Mutating a minibinder against an Erysipelotrichales phosphoesterase

A glutamate stood out on one strand of the target, a phosphoesterase from Erysipelotrichales: in the starting model it met two arginines and a phenylalanine from a 93-residue minibinder.

Target sequence: MKIGIISDTHNVLRNDVLEELQTCDYILHAGDIMKEEILEKLKKTAPLIVVKGNNDYLMLNEEEYFTLAGYRFYMVHQIGEKKDVDFYIYGHSHRYECYIQNGVQYLNPGSCGRKRFSLPLTYIILILNPNGYEIIQKDVQ

Starting binder: MLREILVRMLRRLFSYGARSTYFPLGSGNVFIKIILEDPETYSFRLEVLARPNPDAPQEVVLELPIRAREEEVEEKVDEHLEEVEKAVEEAAQ

Modelled complex:
């Protein structure tokens, strides 16, 4: 199972990101989408799970729990309390982060939208297998 | 098995144009990370990471440079394989 993980698009959905997402089984968006147009385009590209960011006015849930390929996920825009899950997905800082704490895989895809500060534009491709998973950090050109 | 994982990880860096790849091994106490350091010199950094206990953060227990063009991936993995295998085995104990 191939999952595209993006966040903090801030009204920008780049063509190279969209092309990659078209080959994904699911898209996860950790918030700050802003335009409904972008939300609708992502929905048409692949099955979408999305949470509300601090700059969103859209009718979205603030957090989501879900299971994909037997792995348990928690997604929220701003990292907070510990959760008993396999994956903890978040955004907000625009910074790529990937680490394990207390058996939980924390992932921040960074931002793949509008370049801000000196931070690179990034996103994650997550590949789920019965015997494990792979995390691929992508740069956006 | 580890050889196949390392080859796949390096190949993903080329095929995806990726900055890094990350693979948890077995029980999830040992991890491999390969980072693209310089695309112009085909320079990567391979890290073996381990948790010394369930409450501890990951620590780098092996760090080595790899220089590999896409056609050299298998050869360069084979050059380093014993060193990586040893680090993984020691970290898993």
């Amino acid at each position: 199972m191939k999952i595209g993980i993006i966040s903090d698009t801030h009204n920008v959905l780049r063509n190279d990101v969209l092309e990659e997402l078209q080959t994904c089984d699911y898209i996860l968006h950790a918030g700050d989408i802003m335009k409904e147009e972008i939300l609708e385009k992502l929905k048409k590209t692949a099955p979408l799970i999305v949470v509300k960011g601090n700059n969103d006015y859209l009718m979205l849930n603030e957090e989501e729990y879900f299971t994909l390929a037997g792995y348990r996920f928690y997604m929220v825009h701003q990292i907070g309390e510990k959760k008993d899950v396999d994956f903890y997905i978040y955004g907000h800082s625009h910074r790529y982060e990937c680490y394990i704490q207390n058996g939980v895989q924390y992932l921040n895809p960074g931002s793949c939208g509008r370049k801000r500060f000196s931070l690179p534009l990034t996103y994650i491709i997550l590949i789920l297998n019965p015997n494990g998973y792979e995390i691929i950090q992508k740069d956006v050109q | 098995m580890l050889r196949e994982i390392l080859v796949r990880m390096l190949r993903r860096l080329f095929s995806y144009g990726a900055r890094s790849t990350y693979f948890p091994l077995g029980s999830g106490n040992v991890f491999i990370k390969i980072i693209l350091e310089d695309p112009e010199t085909y320079s990567f950094r391979l890290e073996v990471l381990a948790r010394p206990n369930p409450d501890a953060p990951q620590e780098v227990v092996l760090e080595l440079p790899i220089r590999a063009r896409e056609e050299e991936v298998e050869e360069k993995v084979d050059e380093h394989l014993e060193e990586v295998e040893k680090a993984v085995e020691e970290a898993a104990q």

All structures and outcomes here were computed, and none was confirmed by experiment.

That glutamate was Glu134, salt-bridged to Arg8 and Arg12 on the binder's first helix. The binder's first strand ran alongside the target's, with Arg19, Ser20 and Tyr22 making backbone hydrogen bonds to target Gln137 and Ile135. Each trial was built on the running best, initially this design, and mutations carried forward only where noted.

Trial 1 was D55E, at a binder loop aspartate that grazed target Asn102. The takeaway: predicted binding held steady. The longer glutamate also just brushed Asn102, and a new backbone hydrogen bond from binder Pro54 to that residue brought no evident benefit.

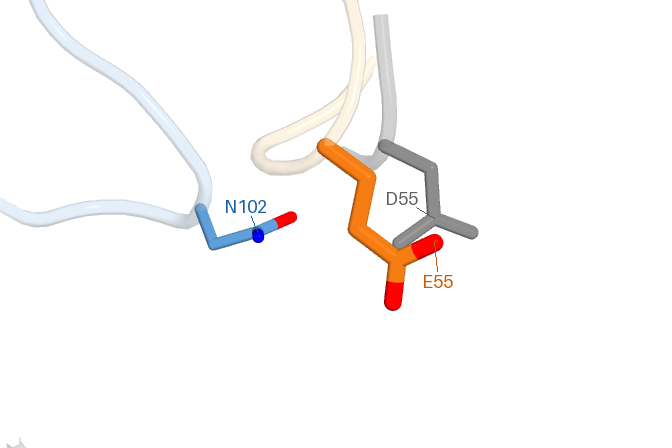
D55E beside target Asn102, with the old side chain gray, the new one orange and target residues blue. Each close-up shows one of several predicted models, with close polar atoms joined by dashes; the text goes by what most predictions agree on, which may be fewer bonds.

Trial 2 made A18T in the loop before the first strand, where alanine lightly touched target Ile136 and Gln137. With A18T, the design was predicted to rank above the running best, and the mutation was kept. Thr18 hydrogen-bonded to target Lys138, though its compact, branched shape may have mattered more, since such side chains favor an extended backbone.

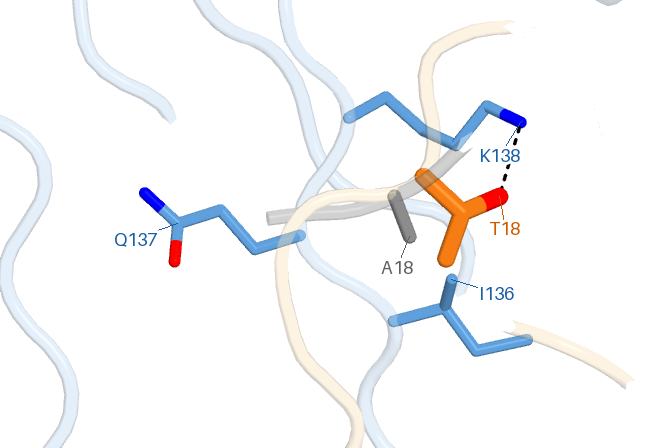
A18T with target Ile136, Gln137 and Lys138.

Trial 3, L25I, changed a loop leucine with no lasting target contact. Engagement with the target was expected to be preserved. Isoleucine found no partner either, which probably explains the indifference.

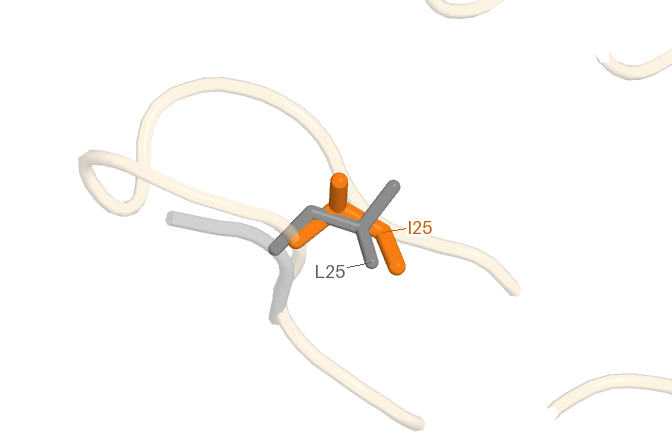
L25I, with no target residue close enough to draw.

Trial 4 repeated D55E with Thr18 in place, the aspartate still at the fringe of target Asn102. The verdict: modelled binding stayed level. Glutamate kept the same charge and the same marginal contact.

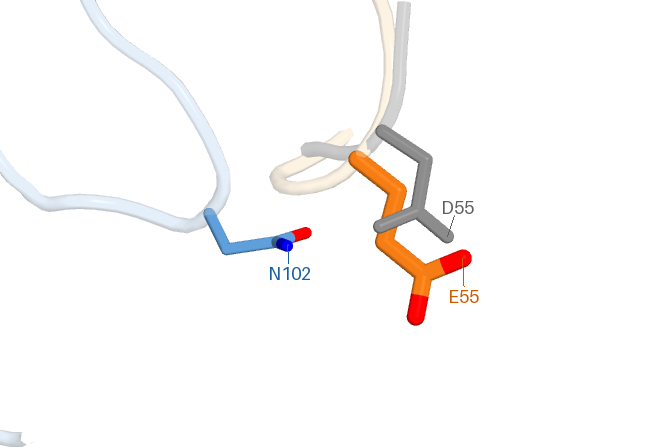
D55E near target Asn102.

Trial 5 combined S20Y and F31M. Binder Ser20 had held target Gln137 through backbone pairing and a further hydrogen bond, while Phe31, on the second strand, rested against target Ile100. The pair ranked far below the running best in predicted binding. No reliable bound arrangement emerged. A bulky tyrosine might have disrupted the strand pairing, but this trial could not separate the mutations.

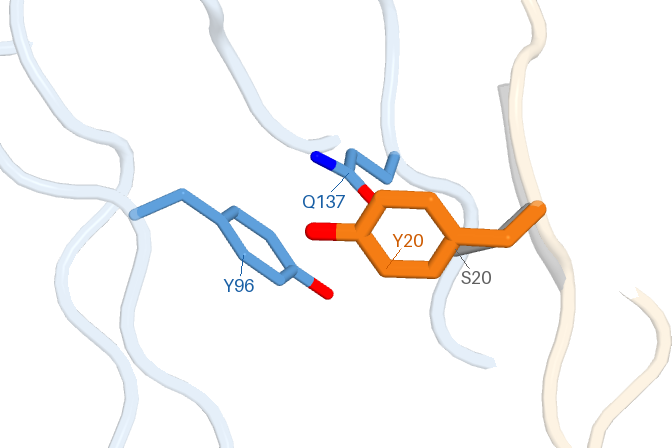
S20Y laid onto the earlier design's pose, with target Tyr96 and Gln137.

Trial 6, T18H, replaced the threonine that hydrogen-bonded to target Lys138. Engagement was predicted to be severely impaired. Histidine still bonded to Lys138 and lay against it and Ile136, but binder Thr21 lost its own contact with Ile136. The hydrogen bond apparently was not enough, and the larger ring may have crowded the neighboring strand.

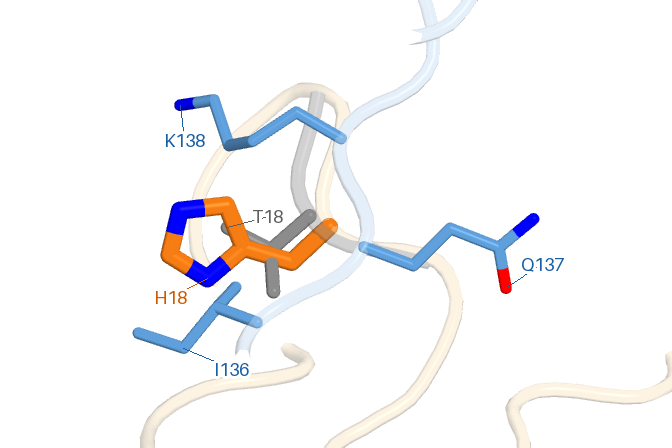
T18H with target Ile136, Gln137 and Lys138.

Trial 7 put T21R into the first strand, where threonine leaned on target Ile136. The takeaway for T21R: computed binding deteriorated sharply. The binder could no longer be placed with confidence. Perhaps a long, positive side chain fitted poorly where the helix arginines already approached the target.

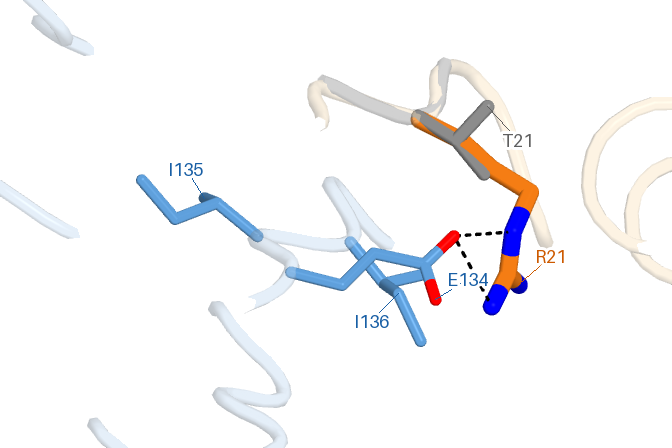
T21R with target Glu134, Ile135 and Ile136.

Trial 8 was K33R, at a second-strand lysine without a consistent target partner. The variant was predicted to rank alongside the running best. Arginine retained the charge and likewise stayed out of the interface.

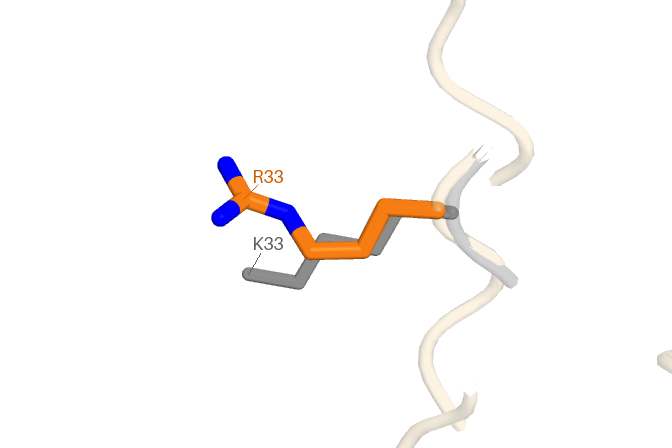
K33R, with no target residue in drawing range.

Trial 9 paired F31M with Q58E. Binder Phe31 sat against target Ile100, and Gln58, in a loop, skimmed target Tyr99 and Ile100. Engagement was expected to be enhanced, and both mutations carried forward. Met31 kept the Ile100 contact, Glu58 met Tyr99 and hydrogen-bonded to the Ile100 backbone, and binder Pro24 also reached Ile100. A closer fit around that residue may explain the gain, though neither mutation can claim it alone. Methionine's acceptance here also made S20Y the likelier culprit in trial 5.

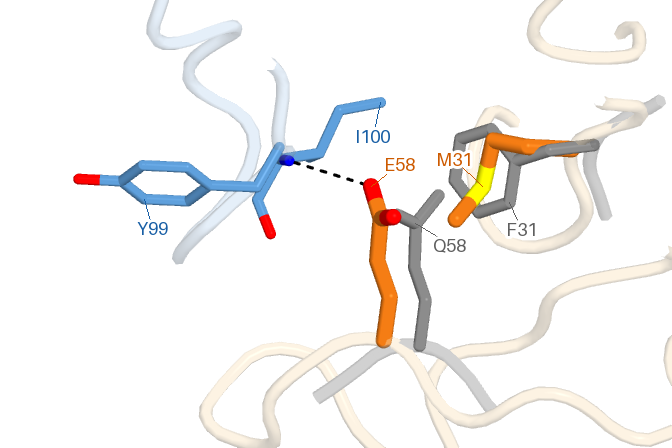
Q58E and F31M with target Tyr99 and Ile100.

Trial 10 changed adjacent loop residues with Y16W and G17I. Tyr16 had a backbone hydrogen bond to target Lys138 and touched Gln141, while Gly17 bonded backbone to backbone with target Asp139. The upshot: predicted binding fell steeply. No trustworthy complex was obtained. Glycine allows backbone angles that isoleucine resists, so the loop may have lost its shape, although the larger tryptophan could also have been responsible.

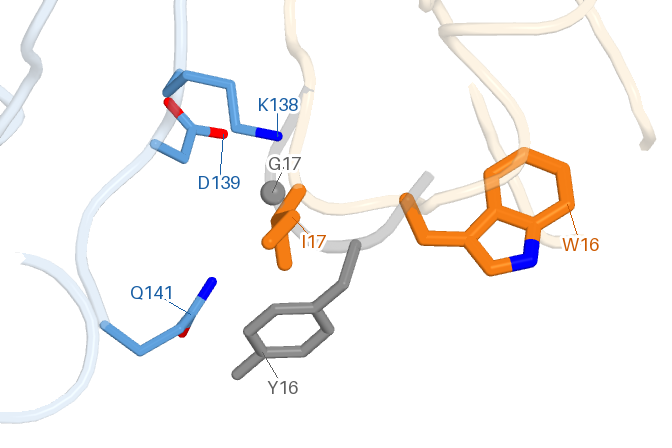
G17I and Y16W with target Lys138, Asp139 and Gln141.

Trial 11 made M9Y on the first helix, where methionine only just reached target Glu134. With M9Y, the binder ranked level with the running best in the predictions. Tyrosine settled against Glu134, and binder Thr21 gained packing and a hydrogen bond there. However, binder Arg8 lost its salt bridge, and Phe23 and Pro24 lost contact with target Tyr133 and Ile100, respectively. Gains and losses plausibly cancelled.

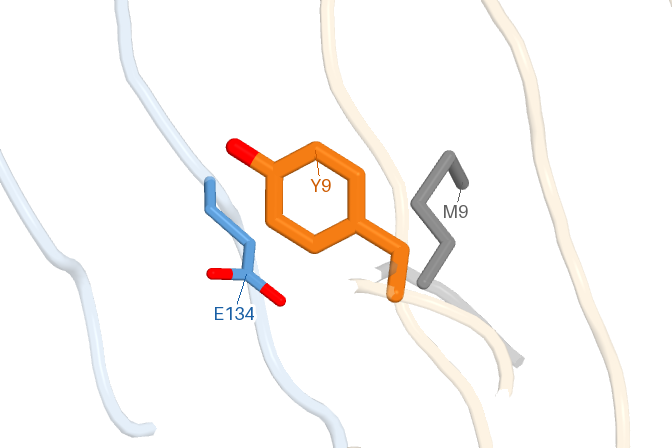
M9Y beside target Glu134.

Trial 12 tried M9R at the same methionine on the edge of target Glu134. Engagement was predicted to be greatly enhanced, and this became the running best. Arg9 lay against Glu134 and formed a salt bridge, while Arg8 gave up its own. Binder Thr21 again engaged Glu134, and Met31 replaced Phe23 against target Tyr133. Since tyrosine had produced similar packing without a gain, a positive charge well placed for the carboxylate was the likely difference.

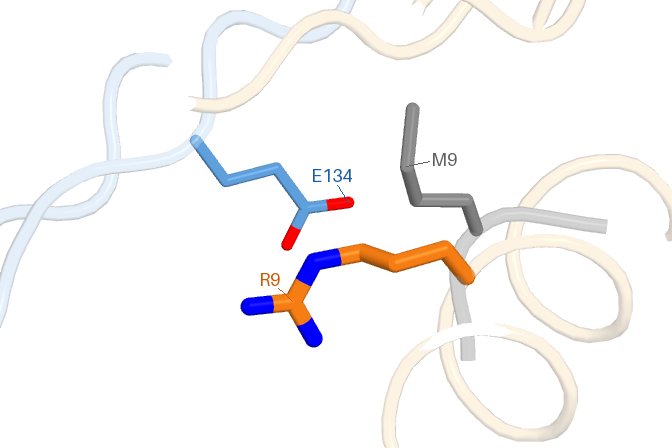
M9R beside target Glu134.

Trial 13, R51N, shortened a loop arginine that lay against target Ile100. The takeaway: modelled binding deteriorated. Asparagine scarcely reached Ile100, and binder Pro54 lost its backbone hydrogen bond to target Gly103. Arginine's long hydrocarbon stem probably covered the isoleucine and helped position the loop.

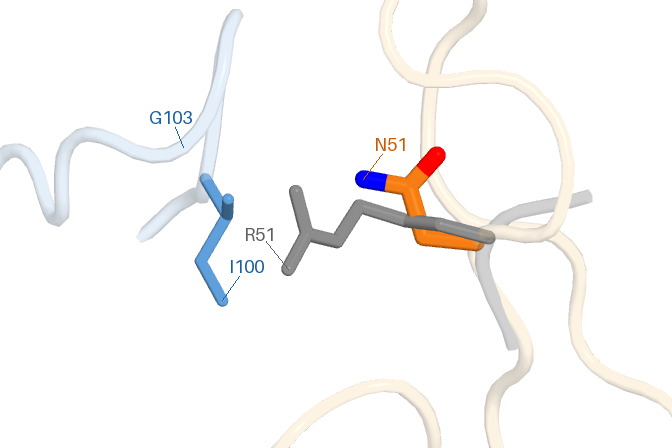
R51N with target Ile100 and Gly103.

Trial 14 combined R9M, at the arginine bridging to target Glu134, with E58F, at the glutamate then resting on target Ile100. The variant was predicted to rank far below the running best. Both new side chains made only glancing contact. Binder Arg8 recovered its salt bridge, but Thr21 shifted from Glu134 to Ile136, and Met31 left Ile100. Reversing trial 12 could account for much of the drop, leaving the share of E58F uncertain.

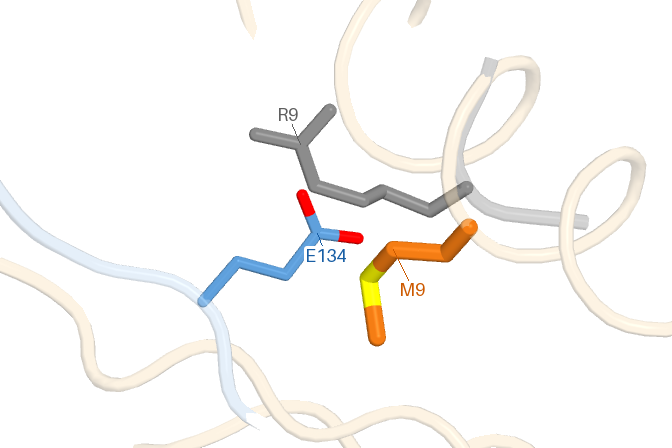
R9M beside target Glu134.

Trial 15, T18V, swapped a hydroxyl for a methyl in the threonine bonded to target Lys138. Computed engagement was preserved. Valine lacked that hydrogen bond and nestled against target Ile136 instead. Taken with alanine and histidine, this suggested that a small, beta-branched shape counted for more here than polarity.

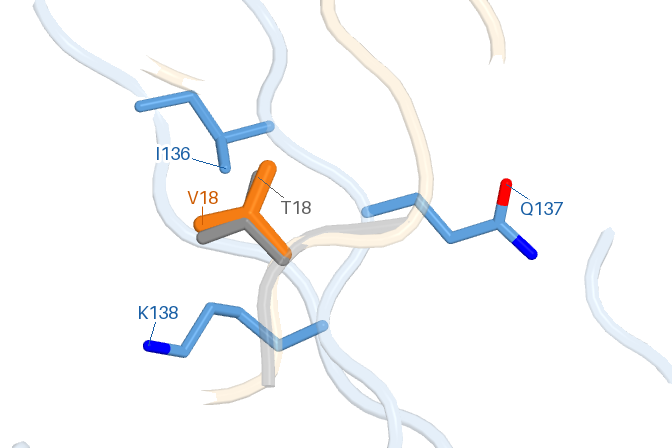
T18V with target Ile136, Gln137 and Lys138.

Trial 16 was R8L, at a helix arginine that by then had no stable target contact. The verdict: expected binding held steady. Leucine made no contact either, and with Arg9 and Arg12 serving target Glu134, the charge at position 8 seemed dispensable.

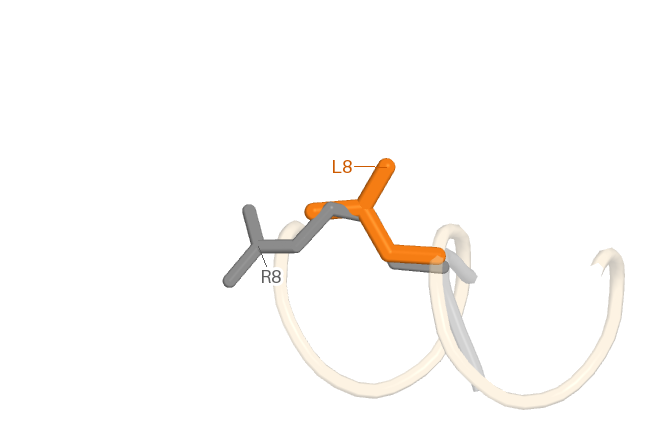
R8L, with no target residue near enough to show.

Trial 17 joined R9F and R51L, replacing the arginines that bridged to target Glu134 and covered target Ile100. With both, the binder ranked far below the running best in predicted binding. Phe9 touched Glu134 without a salt bridge, and binder Thr21 no longer packed there. Leu51 still met Ile100, while binder Pro54 moved its backbone bond from target Gly103 to Asn102. The lost charge at position 9 was a likely cause, although R51L may have contributed.

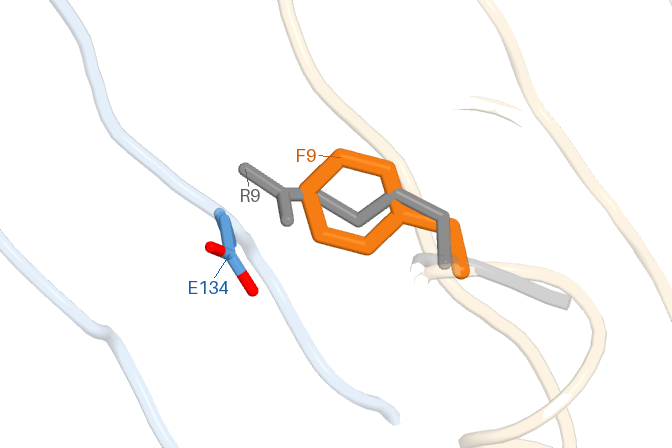
R9F beside target Glu134.

The best design overall came from trial 12. It carried M9R, A18T, F31M and Q58E, and was predicted to bind far better than the start, with a confidently modelled interface.

Final binder: MLREILVRRLRRLFSYGTRSTYFPLGSGNVMIKIILEDPETYSFRLEVLARPNPDAPEEVVLELPIRAREEEVEEKVDEHLEEVEKAVEEAAQ

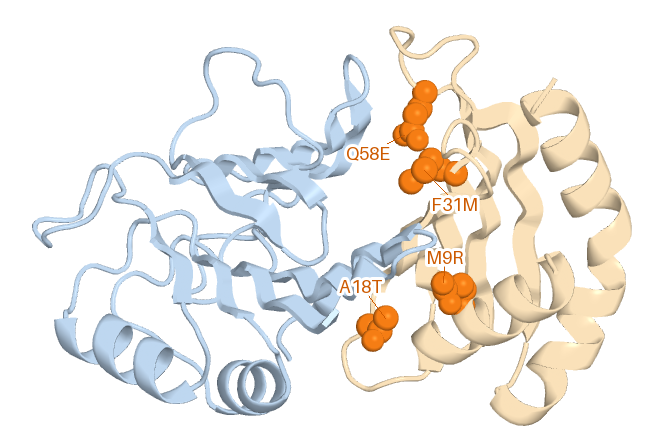
The whole final complex, with the target pale blue, the binder pale orange and side chains that differ from the start as orange spheres.

The predictions favored a binder that paired its strand at positions 19 to 22 with target Ile135 to Gln137 and presented positive charge to Glu134. Arginine at position 9, alongside Arg12, did much better than methionine or tyrosine. Position 18 suited a small, branched residue, either threonine or valine. Around target Ile100, the favored binder residues were Met31, Arg51 and Glu58, flexible side chains long enough to cover it, although Met31 and Glu58 were only shown to help together.

The changes to avoid, on these predictions, were removing the charge at binder position 9, shortening Arg51 to asparagine, and adding bulk in or just before the paired strand. That last warning was clearest at positions 18 and 21, and rested on double mutations for Tyr16, Gly17 and Ser20. The substitutions tried at peripheral positions 8, 25, 33 and 55 made little predicted difference.